# Antibody Fv design against an HMG box protein

The target is an HMG box domain-containing protein from Acrobeloides nanus.

Target sequence: MTAKKSAKDSNAPKRPMSAYFFFVQDARPRLTQQGLKGPALLKASGVEWKELSPQQKAKFEVQAKDAKAKYEKEMAEYKAAK

Starting Fv, with heavy (H:) and light (L:) chains each numbered sequentially: VH: QVQLTESGPGLVAPSQSLSITCTVSGFSLTYYSVHWVRQPPGKGLEWLVVIWSDGDTYYNSALKSRLSISKDNSKSQVFLKMNSLQTDDTAMYYCARSLGQFYWGQGTTLTVSS VL: DIELTQSPATLSVTPGDSVSLSCRASQSVDAIVHWYQQKSHESPRLLIKYAAAKDSGIPSRFSGSGSGTDFTLSINSVETEDFGMYFCQQRLSYRTTFGGGTKLEIK

Predicted starting complex, target first:
Amino acid sequence: MTAKKSAKDSNAPKRPMSAYFFFVQDARPRLTQQGLKGPALLKASGVEWKELSPQQKAKFEVQAKDAKAKYEKEMAEYKAAK
Amino acid sequence: QVQLTESGPGLVAPSQSLSITCTVSGFSLTYYSVHWVRQPPGKGLEWLVVIWSDGDTYYNSALKSRLSISKDNSKSQVFLKMNSLQTDDTAMYYCARSLGQFYWGQGTTLTVSS
Amino acid sequence: DIELTQSPATLSVTPGDSVSLSCRASQSVDAIVHWYQQKSHESPRLLIKYAAAKDSGIPSRFSGSGSGTDFTLSINSVETEDFGMYFCQQRLSYRTTFGGGTKLEIK
């Protein structure tokens, strides 16, 4: 068994959520009310996401862009403090 | 109001090709996916293909070699082509709008007969 | 492909009877099953989403249940307008399939 040099630093910024994952969070209350949970909810979300138009996806893509920008700023600060 | 209307040749000889048009109104093809589904007389529904709002497509693998789907967003039309028709391709052909669940057109009958 | 097997193929009943229609999947589809009604000379109509959630405007006598591989559509006190074909659909992935249908007819 090969020992790893180090584990991921727990103080490192967390990776930003994707546009799809923002959609999953937005759809979860409705899909839960309709009786879906766990893996089934994720699978239904994937089918719905593929059928969304570019206009319908746009707010989630803005959220993902903002999350990515925040991550990049935090990563730069984290690296500078090392 | 939302409408989907299928139009096609009605009667076609075996080995020839089918071309069916789905004309939609009350919604935009840039916002909704469209599926094709067929129903042989007195039998169940068989899904054929989807074209998504972004133009991407996905085919029933059993029929993929014979099927082609395309659309013209500006004309509000979706086109289905099927080659090498046989008598068991006789069916009602539906297009359906989708965001998760289907909203169906009225259907058009195809008879494949020698 | 995920096969959906509906049973019985035909169900003959008298108005007022309560019935259950079965849909069985060849592998788990979780709860991602929809039910449609198709009356004679009409297009299919959505009844039930995700196994159990009634679509807007669907009468209370309709209900759905199940998960995994076994699904049931129930009609409590069948009315004359309910006669026709009933189909289940799985949408676990982009490749969707339908059951063969159950014909509900007057006895």
């Amino acid at each position: 068994m090969t020992a790893k040099k180090s584990a991921k630093d727990s103080n490192a910024p967390k990776r930003p959520m994707s546009a799809y994952f923002f959609f999953v969070q937005d759809a979860r209350p409705r899909l839960t009310q309709q009786g879906l949970k766990g893996p089934a909810l994720l699978k239904a979300s994937g089918v719905e996401w593929k059928e969304l138009s570019p206009q319908q996806k746009a707010k989630f893509e803005v959220q993902a862009k903002d999350a990515k920008a925040k991550y990049e700023k935090e990563m730069a600060e984290y690296k500078a403090a090392k | 109001q939302v409408q989907l209307t299928e139009s096609g040749p009605g009667l076609v000889a075996p080995s020839q090709s089918l071309s069916i048009t789905c004309t939609v109104s009350g919604f935009s093809l840039t916002y909704y996916s469209v599926h094709w589904v067929r129903q042989p007389p007195g039998k169940g529904l068989e899904w054929l293909v989807v074209i998504w709002s972004d133009g991407d497509t996905y085919y029933n693998s059993a029929l993929k070699s014979r099927l082609s789907i395309s659309k013209d967003n500006s004309k509000s039309q979706v086109f289905l082509k099927m080659n090498s028709l046989q008598t068991d391709d006789t069916a009602m052909y539906y297009c359906a709008r989708s965001l998760g669940q289907f909203y169906w057109g009225q259907g058009t009958t195809l008879t494949v007969s020698s | 492909d995920i096969e959906l097997t509906q049973s019985p193929a035909t169900l003959s009943v008298t108005p007022g009877d309560s019935v259950s229609l079965s849909c069985r999947a060849s592998q788990s589809v979780d709860a991602i099953v929809h039910w449609y009604q198709q009356k004679s000379h009409e297009s299919p109509r959505l009844l039930i989403k995700y196994a159990a959630a009634k679509d807007s405007g669907i009468p209370s006598r309709f209900s759905g249940s199940g998960s995994g591989t076994d699904f049931t559509l129930s009609i409590n006190s069948v009315e004359t307008e309910d006669f026709g074909m009933y189909f289940c659909q799985q949408r676990l992935s982009y490749r969707t399939t339908f059951g063969g249908g159950t014909k509900l007819e007057i006895k």

All structures and binding outcomes here are computed predictions, not laboratory measurements.

1. The L:L92S mutant is predicted to gain affinity. The starting Fv has no reliable placement on the target, whereas the mutant docks with L:Ser92, in CDR-L3, hydrogen bonded to target Lys43. A small hydroxyl side chain plausibly suits this charged neighbor better than leucine does, though simply removing bulk may also help. This mutant becomes the current lead.

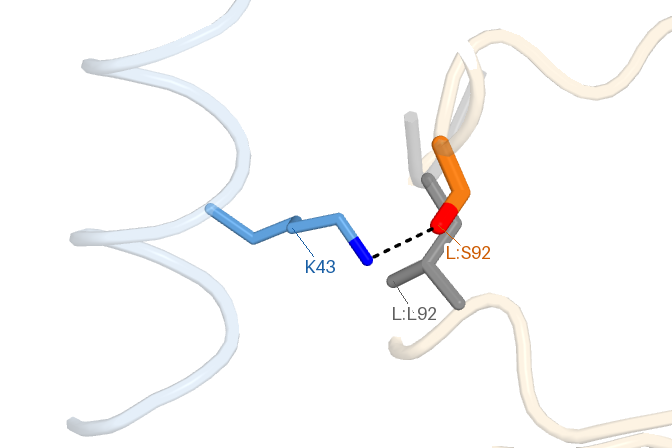
L:L92S beside target Lys43, with the old side chain gray, the new one orange and the target blue. In every panel, a dashed line is a polar contact in that particular model; a bond that most other predictions lack is treated as absent in the text.

2. Engineered into the current lead, H:S53D, L:I32L, L:Y50W and L:Y94L greatly loosen predicted binding. All four original residues touch the target: H:Ser53 meets its Ser53, L:Ile32 its Lys43 and Ala44, and L:Tyr94 its Val47 and Lys50. L:Tyr50 covers target Leu31, Gln34, Leu36 and Ala44 and hydrogen bonds to Glu48. The mutant cannot be placed reliably, and no single mutation can be blamed. All four are dropped.

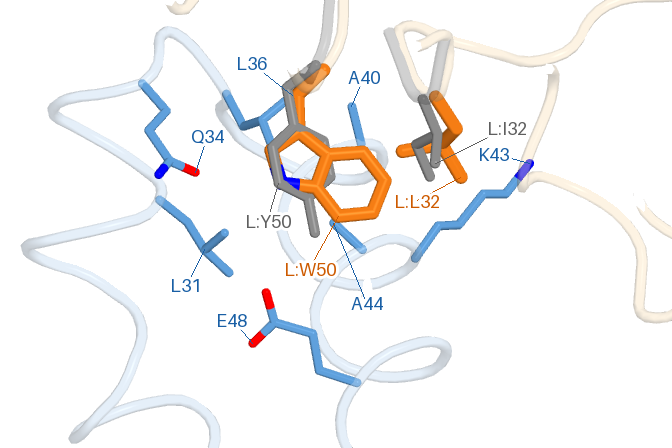
L:Y50W and L:I32L near target Leu31, Gln34, Leu36, Lys43, Ala44 and Glu48.

3. For H:W52K, H:D56E, H:S98Q and L:A53Y together, the model reports impaired binding. In the current lead, H:Trp52 lies against target Lys50 and Glu51, H:Asp56 forms a salt bridge with that lysine, H:Ser98 hydrogen bonds to that glutamate, and L:Ala53 touches target Gln34. The mutant has no clear binding mode. A new positive charge beside target Lys50 is one possible cause among several. The lead stands.

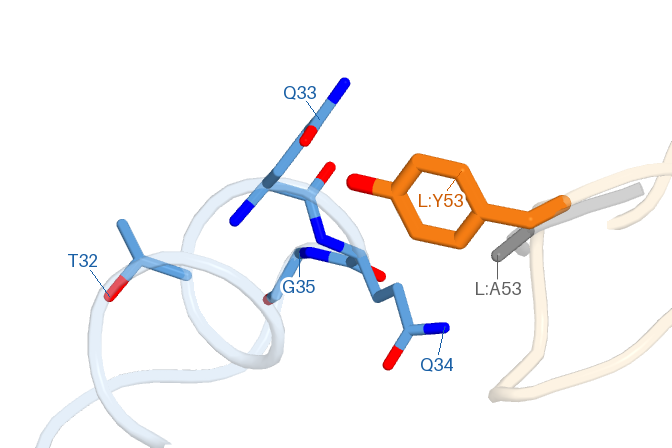
L:A53Y overlaid on the current lead's pose, near target Thr32, Gln33, Gln34 and Gly35.

4. Mutant H:D54S is predicted to be affinity-preserving. In CDR-H2, H:Asp54 forms a salt bridge with target Lys50, while serine only grazes target Pro54. H:Asp56 loses its bridge to the lysine too. New hydrogen bonds may compensate: H:Ser53 and the H:Thr30 backbone reach target Ser53, and the H:Tyr31 backbone reaches target Gln56. The mutation is not kept.

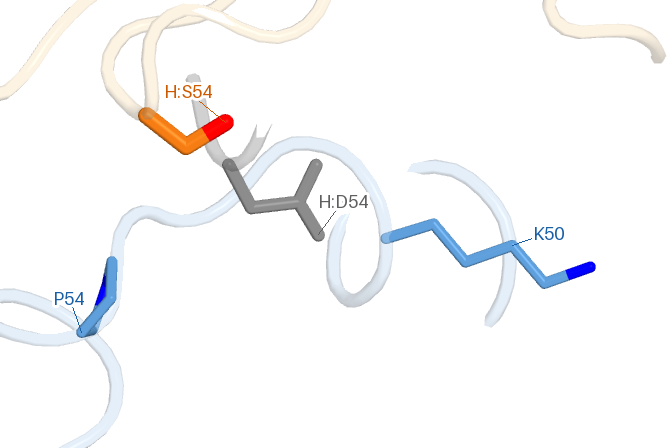
H:D54S with target Lys50 and Pro54.

5. The L:Y50L mutant loses predicted affinity. In CDR-L2, L:Tyr50 spans the largely nonpolar patch around target Leu31, Leu36 and Ala44 while hydrogen bonding to target Glu48. Leucine offers neither a flat ring nor a polar group, and the docking becomes uncertain. Hydrophobicity alone seems insufficient here, and tyrosine stays.

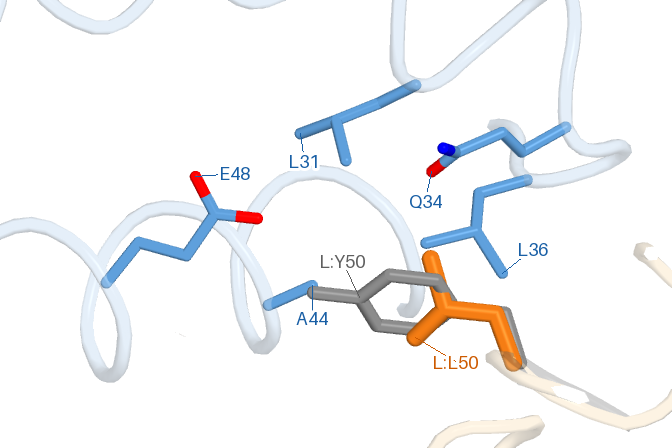
L:Y50L with target Leu31, Gln34, Leu36, Ala44 and Glu48.

6. Introduced into the current lead, H:S53R sharply loosens modelled binding. The small H:Ser53 of CDR-H2 rests directly against target Ser53, and with arginine no dependable complex emerges. There is probably too little room for a long, charged side chain. The mutation is discarded.

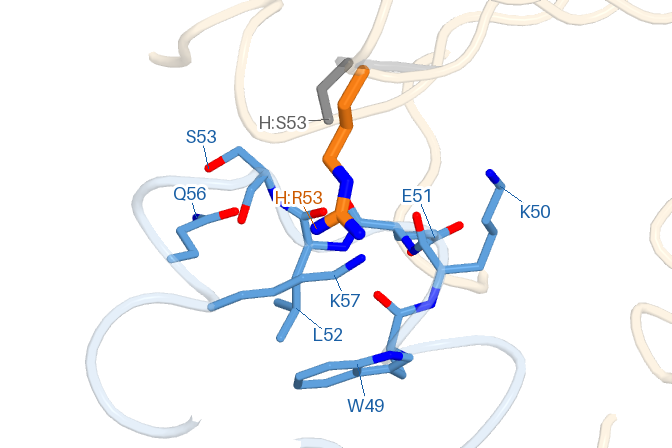
H:S53R overlaid on the current lead's pose, near target Lys50, Glu51, Leu52, Ser53 and Gln56.

7. The model's output for L:Y50N is essentially unaltered binding. Asparagine gives up target Leu31, Ala44 and Glu48, but still touches Leu36 and hydrogen bonds to Gln34. Meanwhile, target Lys43 trades its hydrogen bond with L:Ser92 for a salt bridge with L:Asp30. Set beside the leucine result, this suggests that polar contacts can make up for losing the ring. The current lead keeps tyrosine.

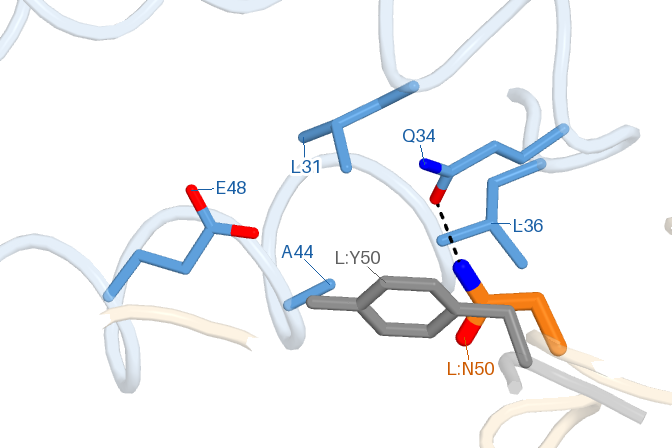
L:Y50N with target Leu31, Gln34, Leu36, Ala44 and Glu48.

8. Mutant L:D30L is computed to be affinity-enhancing. In CDR-L1, L:Asp30 touches only target Ala40, whereas leucine lies across Pro39, Ala40 and Lys43. The proline ring, alanine methyl and lysine's hydrocarbon stem offer a nonpolar surface, and covering it apparently outweighs the loss of the hydrogen bond from L:Ser92 to target Lys43. This mutant is now the current lead.

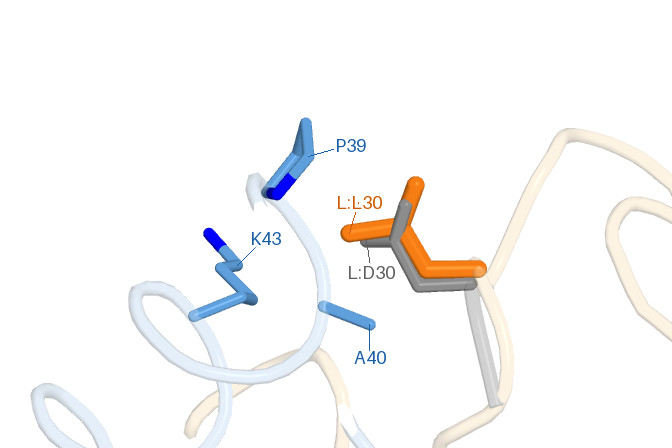
L:D30L with target Pro39, Ala40 and Lys43.

9. The L:S93P mutant is expected to lose affinity. L:Ser93 in CDR-L3 has no consistent target contact, while proline sits against target Gly46 and Val47. H:Ser33 and H:His35 also gain hydrogen bonds to target Glu51. However, L:Tyr94 leaves target Val47, and H:Asp54 exchanges its salt bridge to target Lys50 for contact with Pro54. These losses may outweigh the gains, but the contacts alone do not settle it. The lead is unchanged.

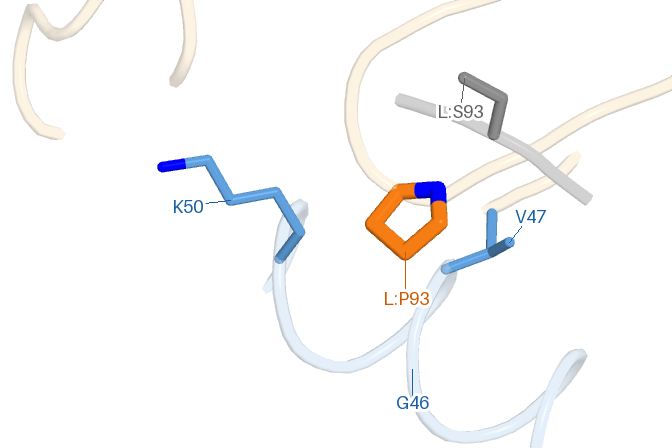
L:S93P near target Gly46, Val47 and Lys50, with the earlier binder overlaid on the mutant's pose.

10. Built into the current lead, H:L99N loosens predicted binding. H:Leu99 in CDR-H3 rests on target Glu51 and Leu52. Asparagine only brushes target Glu51 and Gln56, and H:Ser53 loses contact with target Ser53. A polar amide seems a poor substitute for leucine against leucine, and the mutation is dropped.

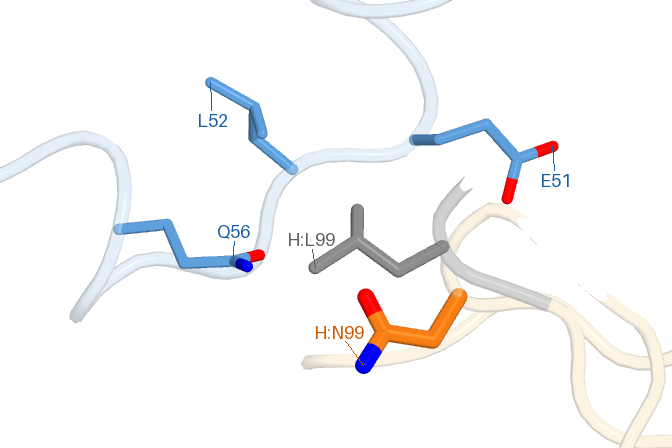
H:L99N with target Glu51, Leu52 and Gln56.

11. For H:W52F, the model reports improved binding. Both aromatic residues at this CDR-H2 position lie against target Lys50 and Glu51, so the contacts do not explain the gain. The smaller ring may simply fit more comfortably along these long side chains. The mutation joins the current lead.

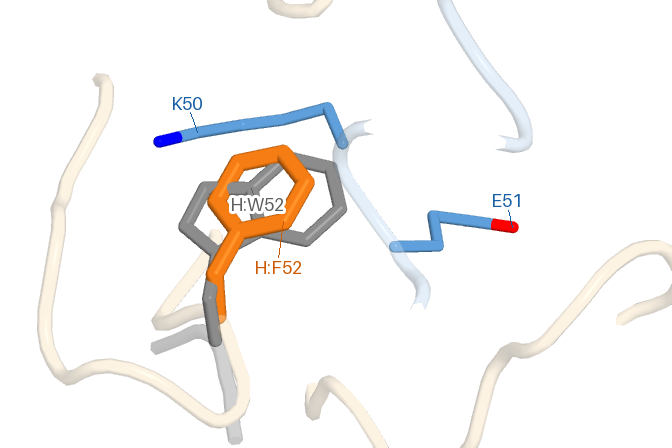
H:W52F with target Lys50 and Glu51.

12. The mutant combining H:Y31R, L:A31G, L:K49Q and L:Y50H is predicted to be affinity-lowering. H:Tyr31 in CDR-H1 rests on target Gln55 and Gln56, whereas arginine makes only glancing contacts. L:His50 hydrogen bonds to target Gln34 and retains Leu36, but loses Leu31, Ala44 and Glu48. L:Gly31 stays marginal like the alanine it replaces, framework L:Gln49 meets target Gln34 more fully, and L:Leu30 slips off target Pro39. Thinner packing overall is a likely cause, though individual effects cannot be separated. None is kept.

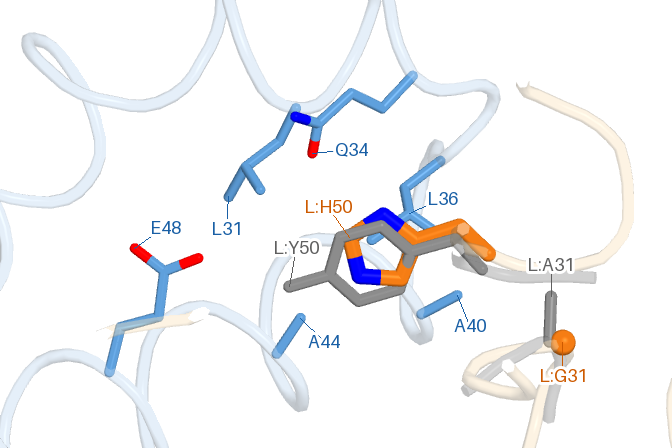
L:Y50H and L:A31G near target Leu31, Gln34, Leu36, Ala40, Ala44 and Glu48.

13. The mutant carrying H:S53A, H:Q101I, L:S93P and L:Y94G gains predicted affinity. H:Ala53 keeps the contact with target Ser53, and neither H:Gln101 nor H:Ile101 consistently reaches the target. L:Pro93 again meets target Gly46 and Val47, while L:Gly94 gives up the tyrosine's packing and only skims target Lys50. Target Glu51 gains contact with H:Ser33 and a hydrogen bond from H:His35. H:Asp54 again trades its salt bridge for target Pro54, and L:Tyr50 loses its hydrogen bond to target Glu48. Since proline alone is unfavorable in mutant 9, a flexible glycine beside it may help CDR-L3 accommodate it, but no mutant isolates this. All four pass into the current lead.

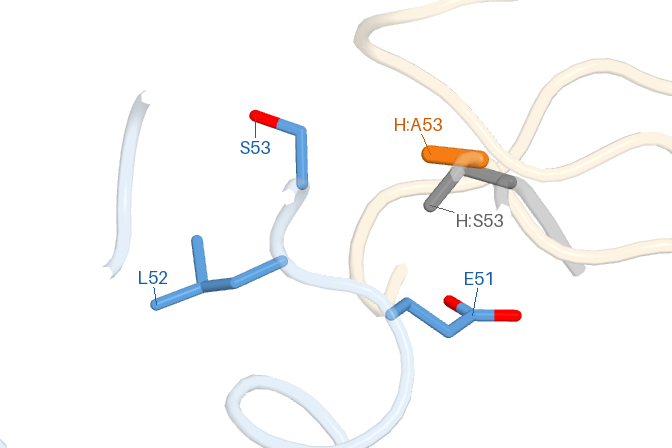
H:S53A with target Glu51, Leu52 and Ser53.

14. Mutant H:Y31N is modelled as affinity-preserving. The tyrosine's packing against target Gln55 and Gln56 gives way to faint contacts with Glu51, Ser53 and Gln56. The ring therefore appears to contribute little, and its loss alone is unlikely to explain mutant 12. The current lead is retained.

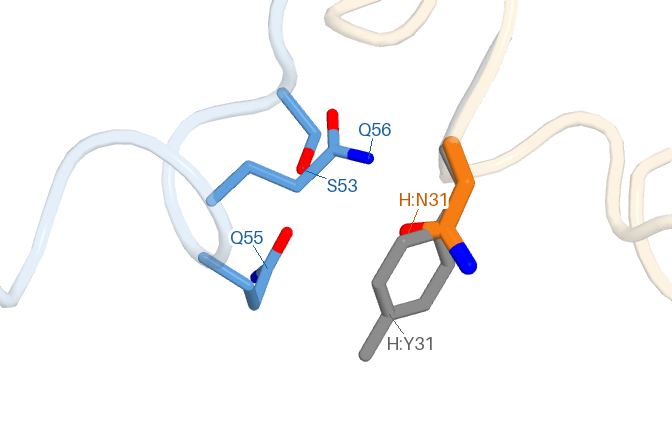
H:Y31N with target Ser53, Gln55 and Gln56.

15. For H:D54W, L:Y50Q, L:A53E and L:S92V together, the model reports severely impaired binding. In the current lead, H:Asp54 touches target Pro54, L:Tyr50 covers the patch around target Leu36, L:Ala53 meets target Gln34, and L:Ser92 grazes target Lys43 and Val47. The mutant has no trustworthy placement. Enlarging three small residues while removing the ring could spoil the fit, but the cause is unresolved. The set is discarded.

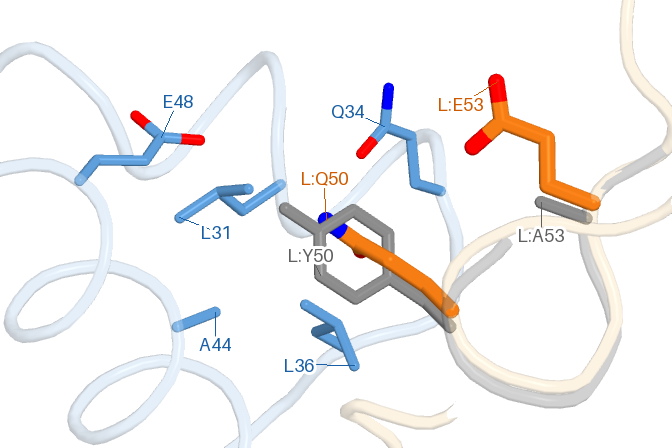
L:Y50Q and L:A53E overlaid on the current lead's pose, near target Leu31, Gln34, Leu36, Ala44 and Glu48.

The best design overall is mutant 13, which carries H:W52F, H:S53A, H:Q101I, L:D30L, L:L92S, L:S93P and L:Y94G. It is predicted to bind far better than the starting Fv, with moderate confidence in the modelled interface.

Final sequence: VH: QVQLTESGPGLVAPSQSLSITCTVSGFSLTYYSVHWVRQPPGKGLEWLVVIFADGDTYYNSALKSRLSISKDNSKSQVFLKMNSLQTDDTAMYYCARSLGIFYWGQGTTLTVSS VL: DIELTQSPATLSVTPGDSVSLSCRASQSVLAIVHWYQQKSHESPRLLIKYAAAKDSGIPSRFSGSGSGTDFTLSINSVETEDFGMYFCQQRSPGRTTFGGGTKLEIK

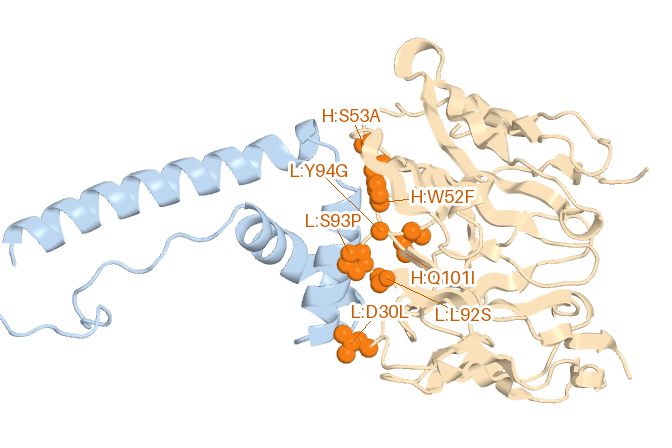
The final complex, with the target pale blue, the binder pale orange and side chains that differ from the start as orange spheres.

The predictions favor a binder that surrounds target Lys50 and Glu51 with both packing and polar partners. An aromatic ring lies against the pair, with H:Phe52 preferred over tryptophan, and nonpolar H:Leu99 covers target Glu51 and Leu52. Target Lys50 takes a salt bridge from H:Asp56 and packing from H:Tyr58. Target Glu51 takes a salt bridge from L:Arg91 and hydrogen bonds from H:His35, H:Ser98 and the H:Gly100 backbone, although none of these polar partners is tested alone. Beside target Ser53, a small residue such as H:Ala53 or H:Ser53 fits.

On the light chain, the predictions favor hydrophobic L:Leu30 over target Pro39, Ala40 and Lys43, along with a small L:Ser92. Near target Gln34 and Leu36, they prefer a side chain able both to pack and to hydrogen bond, such as L:Tyr50 or L:Asn50. L:Pro93 against target Gly46 and Val47 is favored only within the combination that includes L:Gly94. The changes to avoid are a long, charged replacement for H:Ala53, a polar amide for H:Leu99, and leucine for L:Tyr50.